The target is a head-to-tail stopper, a protein of the junction between a phage's head and tail. Its binding site spans strands and loops, mixing aromatic side chains with charged, mostly acidic ones.

Target sequence: MNAAELALHRKGTRDFINRDKTSLVLYPTNETWVAGTKVYNDVPPRPAQDFKVIWPGADQGGKVNTDEGTETSRYDFILVGNWDAVVEIGDHWTEGDDENRQTYVVEWVQPYNGYEVKAGGVSHGDSPSHG

The starting design is a helical minibinder of 94 residues: MEELIEKIKNIENMDEEEIEKLMDEIYKIAKEAKEKGTIASYALAQHLMNLFQALKYYYEKGLNEKYARGVYGRQKRVLDFIEENLEEVKEILS

Every structure and outcome here reflects how a computation sees the interface, and none comes from an experiment. Each candidate is made from the template, the best design so far, and compared with it. Edits always refer to the binder.

The first candidate changes glycine 70 to methionine and performs about as well as the template in silico. The glycine, in helix 4, has no stable partner, and methionine only grazes the target's Glu68. The added side chain seems to contribute little and is not kept.

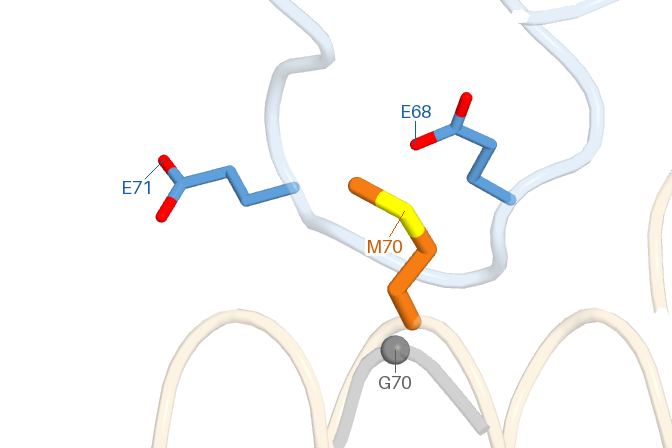
Glycine 70 (gray) to methionine (orange), with the target's Glu68 and Glu71 in blue. Here and below, any dashes link polar atoms that lie close in one sampled model; some don't hold up in repeat predictions, and the text doesn't count them.

Changing phenylalanine 52 to glutamine underperforms by a wide margin. From helix 3, the phenylalanine rests against the target's Trp33, a contact the polar glutamine fails to hold. The binder shifts, separating its Glu20 from target Gly36 and its Asp24 from target Trp33 and Ala35. Aromatic packing here probably helps position helix 2 as well.

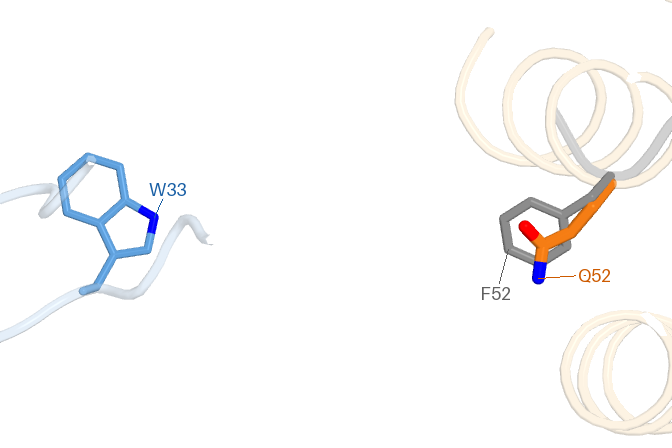
Phenylalanine 52 to glutamine, beside the target's Trp33.

With arginine 77 to glutamine, the candidate underperforms. The arginine in helix 4 forms a salt bridge with the target's Asp67, whereas neutral glutamine merely brushes Asp67 and Glu68. This acidic loop appears to prefer a positive partner.

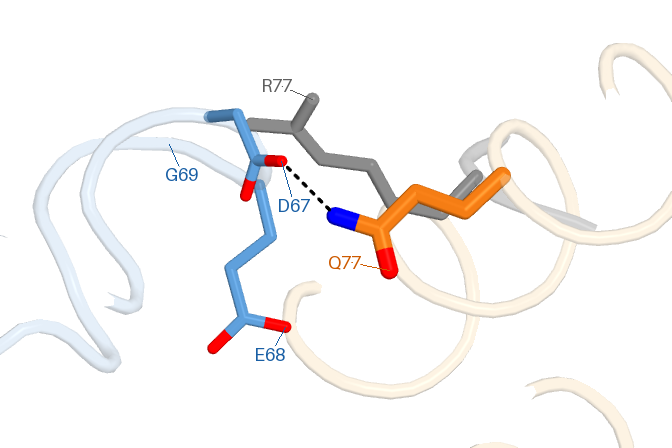
Arginine 77 to glutamine, near the target's Asp67, Glu68 and Gly69.

Lysine 34 to phenylalanine underperforms severely in silico. The lysine, in helix 2, pairs with the target's Glu88, and after the edit the binder cannot be placed reliably. A likely reason is that a nonpolar ring offers the carboxylate no countercharge.

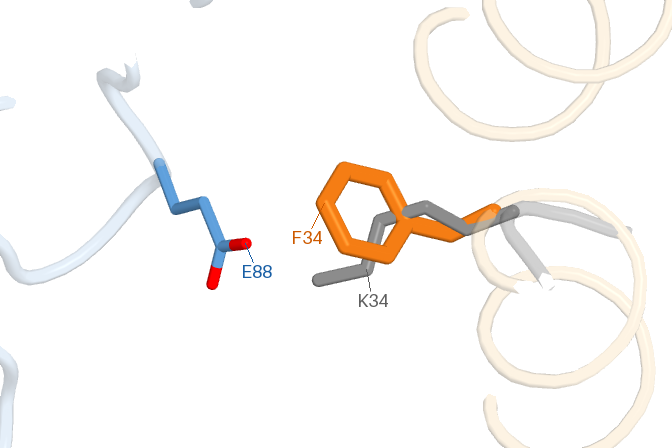
Lysine 34 to phenylalanine, overlaid on the template's pose beside target Glu88.

The next candidate combines tyrosine 42 to threonine, glutamine 46 to asparagine and phenylalanine 52 to tyrosine, and it greatly underperforms. In the template, Tyr42 lies against target Tyr112, while Gln46 touches target Val109, Pro111 and Tyr112 and hydrogen bonds to the Tyr112 backbone. Shorter side chains may not reach this loop, and position 52 gains a hydroxyl that may suit the surroundings of target Trp33 poorly. No dependable binding mode emerges, and the effects cannot be separated.

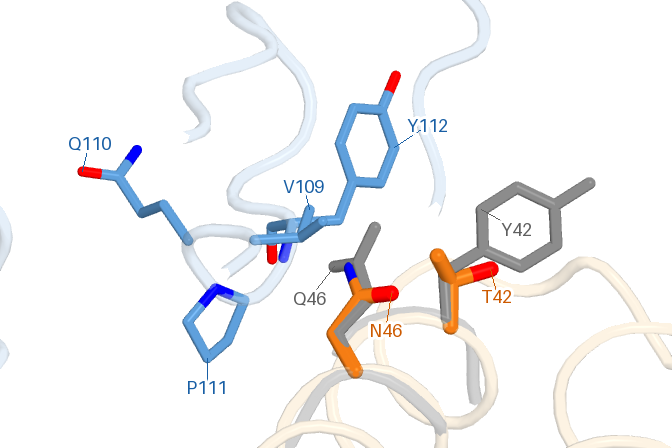
Glutamine 46 to asparagine and tyrosine 42 to threonine, overlaid on the template's pose along target Val109 to Tyr112.

Together, aspartate 24 to glutamate, isoleucine 39 to valine and glutamine 53 to valine underperform heavily. The binder's Asp24 hydrogen bonds to target Trp33 and the Gly36 backbone, its Ile39 covers target Tyr112 to Gly114, and its Gln53 meets target Ile89. The candidate's placement is too uncertain to read new contacts. Even conservative edits alter reach, though no single one can be blamed.

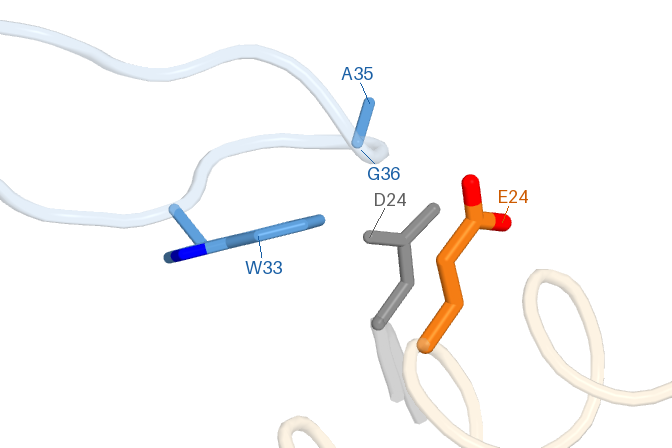
Aspartate 24 to glutamate, with the target's Trp33, Ala35 and Gly36.

Tyrosine 42 to lysine outperforms the template in silico. Both side chains lean on the target's Tyr112, so this helix 3 position does not need a ring. Lysine's methylene chain can lie along an aromatic face, and its charge may suit an acidic target, but the contacts alone do not explain the gain. This candidate becomes the template.

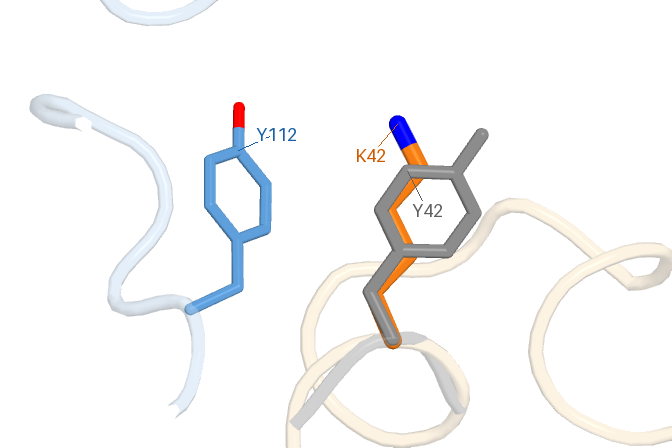
Tyrosine 42 to lysine, next to the target's Tyr112.

Changing glutamate 20 to arginine leaves performance essentially level. The glutamate in helix 2 touches the target's Gly36, and arginine hydrogen bonds to that residue's backbone. Either charge seems acceptable here, and the template keeps Glu20.

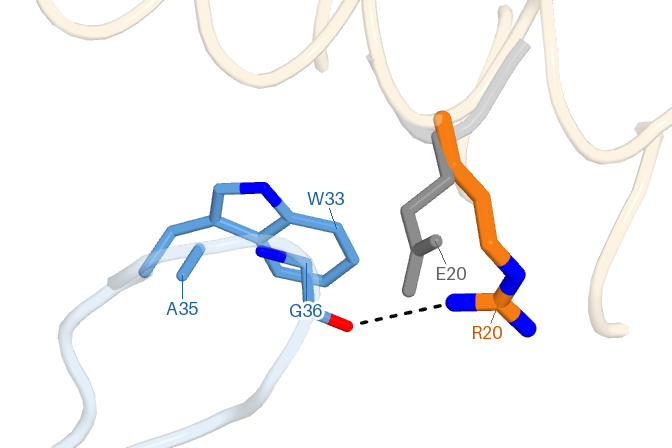
Glutamate 20 to arginine, near the target's Trp33, Ala35 and Gly36.

A candidate carrying alanine 43 to threonine, phenylalanine 52 to leucine and glutamate 60 to histidine underperforms sharply. The original residues, all in helix 3, meet the target's Pro111, Trp33 and Lys38 respectively, the last through a salt bridge. Added branching, a lost ring or a lost charge could each explain why the binder no longer settles into a clear position.

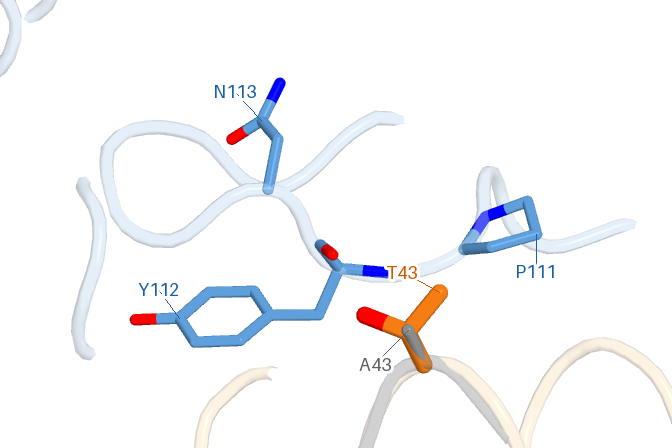
Alanine 43 to threonine, overlaid on the template's pose by target Pro111, Tyr112 and Asn113.

Alanine 45 to histidine, glutamine 46 to histidine and glycine 73 to glutamate together outperform the template by a wide margin in silico. Where Ala45 had no lasting contact, His45 lies against the target's Glu88 and hydrogen bonds to it. His46 preserves the glutamine's contacts with target Val109, Pro111 and Tyr112, including the backbone hydrogen bond. In helix 4, Gly73 only skimmed target Glu68, but Glu73 forms a salt bridge with the target's Arg74. The gain plausibly comes from adding polar partners while retaining existing ones, although no edit is tested alone. All three pass into the template.

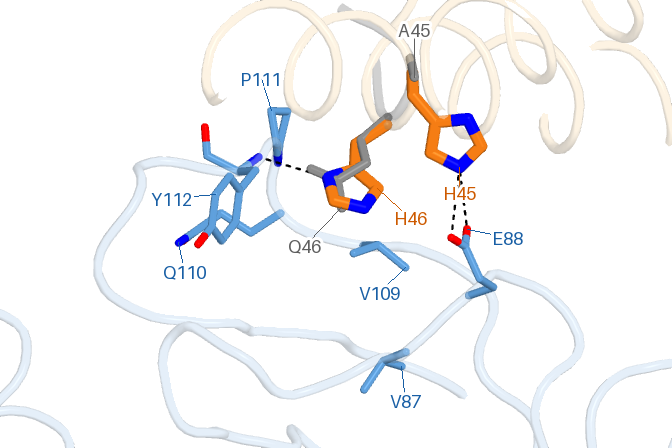
Glutamine 46 to histidine and alanine 45 to histidine, with the target's Val87, Glu88 and Val109 to Tyr112.

Combining glutamate 20 to asparagine, tyrosine 27 to proline and lysine 56 to glutamate underperforms drastically. In the template, Glu20 touches target Gly36, Tyr27 lies over target Thr32 and Trp33, and Lys56 pairs with target Glu31. Proline may distort helix 2, and a glutamate at 56 may repel Glu31. Both ideas remain conjecture, since the candidate has no trustworthy placement.

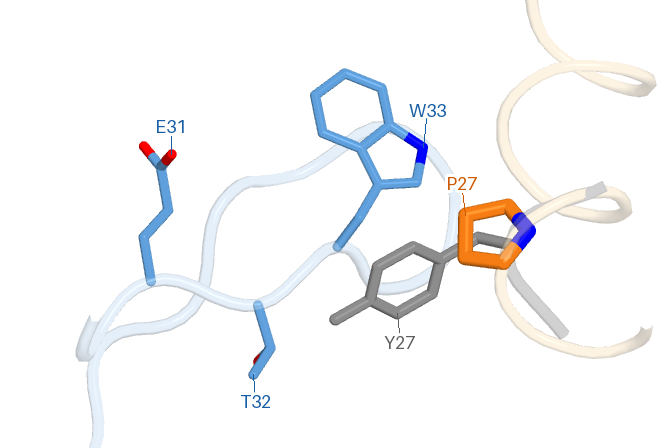
Tyrosine 27 to proline, overlaid on the template's pose by target Glu31, Thr32 and Trp33.

The single edit methionine 23 to glutamine strongly underperforms in silico. Methionine in helix 2 nestles against the target's Trp33. Glutamine makes no consistent contact, and the binder's Glu20 also loses target Gly36. As the two side chains are similar in size, hydrophobic character is probably what matters.

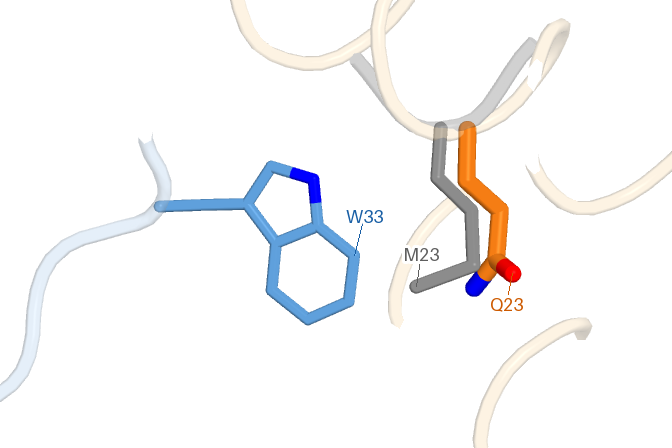
Methionine 23 to glutamine, beside the target's Trp33.

With isoleucine 39 to tyrosine, the candidate roughly matches the template. Tyrosine still touches the target's Tyr112 and Asn113, trading contact with Gly114 for a hydrogen bond to the Asn113 backbone, while the binder's Gln53 picks up target Glu107. The exchange appears even, and Ile39 stays.

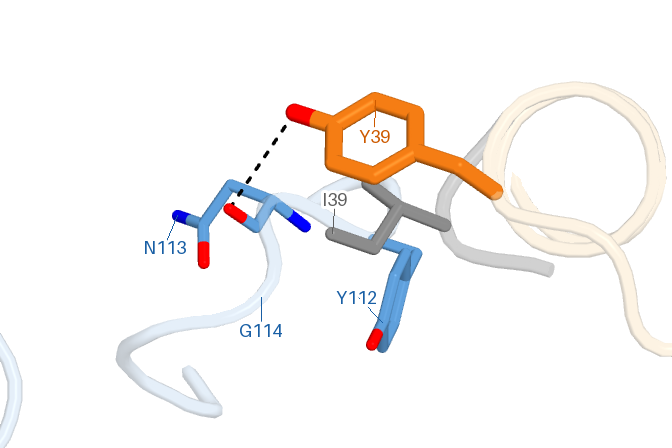
Isoleucine 39 to tyrosine, with the target's Tyr112, Asn113 and Gly114.

Alanine 43 to leucine underperforms by a long way. The alanine's methyl group sits against the target's Pro111, and with leucine no convincing arrangement is found. Its branched side chain may fit poorly against this loop.

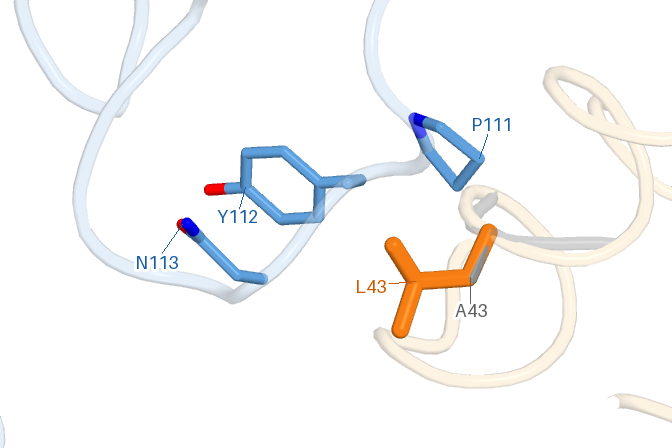
Alanine 43 to leucine, overlaid on the template's pose by target Pro111, Tyr112 and Asn113.

A candidate with alanine 43 to histidine, lysine 56 to arginine and glutamate 60 to aspartate underperforms in silico. His43 keeps contact with target Pro111 and adds packing and a backbone hydrogen bond at Tyr112, so size alone seems not to explain the leucine result. Arg56, like the lysine, pairs with target Glu31 while lying near the like-charged Lys38, and Asp60 retains the salt bridge to that lysine. These contacts do not account for the decline.

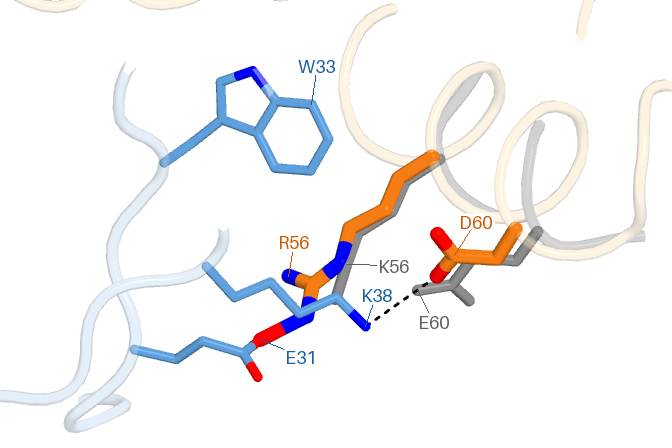
Lysine 56 to arginine and glutamate 60 to aspartate, near the target's Glu31, Trp33 and Lys38.

Isoleucine 39 to phenylalanine, phenylalanine 52 to tryptophan and tyrosine 57 to leucine jointly underperform by a large margin. The template's Ile39 meets the target's Tyr112 loop, its Phe52 meets Trp33, and its Tyr57 hydrogen bonds to Glu107. The candidate's own contacts are unresolved. Because position 39 tolerates tyrosine, suspicion falls more on the larger ring at 52 or the lost hydrogen bond at 57.

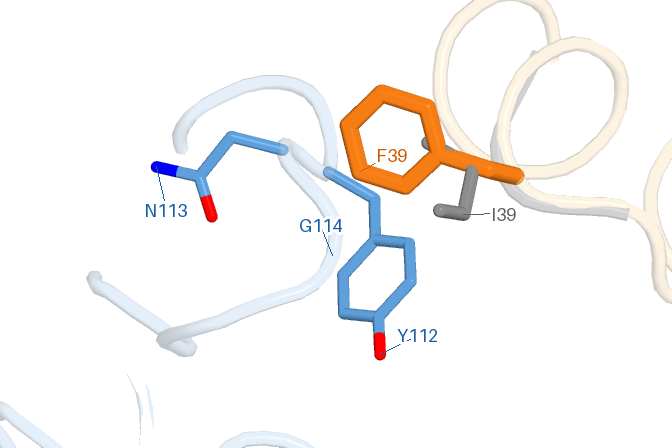
Isoleucine 39 to phenylalanine, overlaid on the template's pose by target Tyr112, Asn113 and Gly114.

The best design overall carries tyrosine 42 to lysine, alanine 45 to histidine, glutamine 46 to histidine and glycine 73 to glutamate. It far outperforms the starting design in silico, and its interface is predicted with confidence.

Final sequence: MEELIEKIKNIENMDEEEIEKLMDEIYKIAKEAKEKGTIASKALHHHLMNLFQALKYYYEKGLNEKYARGVYERQKRVLDFIEENLEEVKEILS

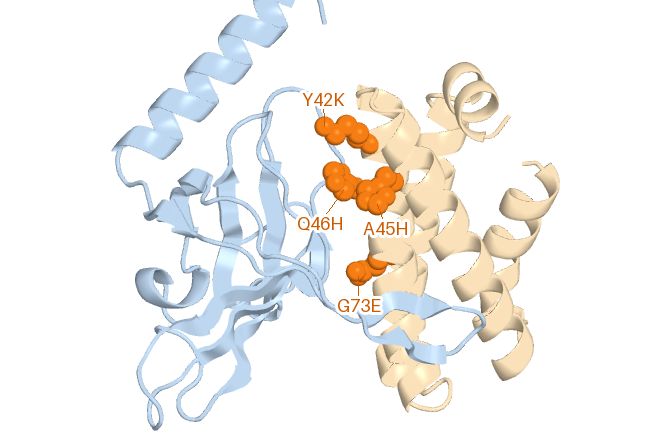
The final complex, with the target pale blue, the binder pale orange and side chains that differ from the start as orange spheres.

Against this target, the predictions favor surrounding Trp33 with nonpolar and aromatic side chains, here the binder's Met23, Tyr27 and Phe52, with Asp24 supplying a hydrogen bond. Along the target's Val109 to Gly114, they favor isoleucine or tyrosine at binder position 39, lysine at 42, alanine at 43, and a side chain at 46 that can hydrogen bond to the backbone.

Around these patches, the favored design offers complementary polar partners: Lys34 and His45 for target Glu88, Glu73 for target Arg74, and Arg77 for target Asp67, which it finally engages through packing and a backbone hydrogen bond. The binder's Lys56, Tyr57 and Glu60 add further polar contacts, though none is tested alone. The predictions argue against polar glutamine at 23 or 52, leucine at 43, and giving up the positive side chains at 34 and 77.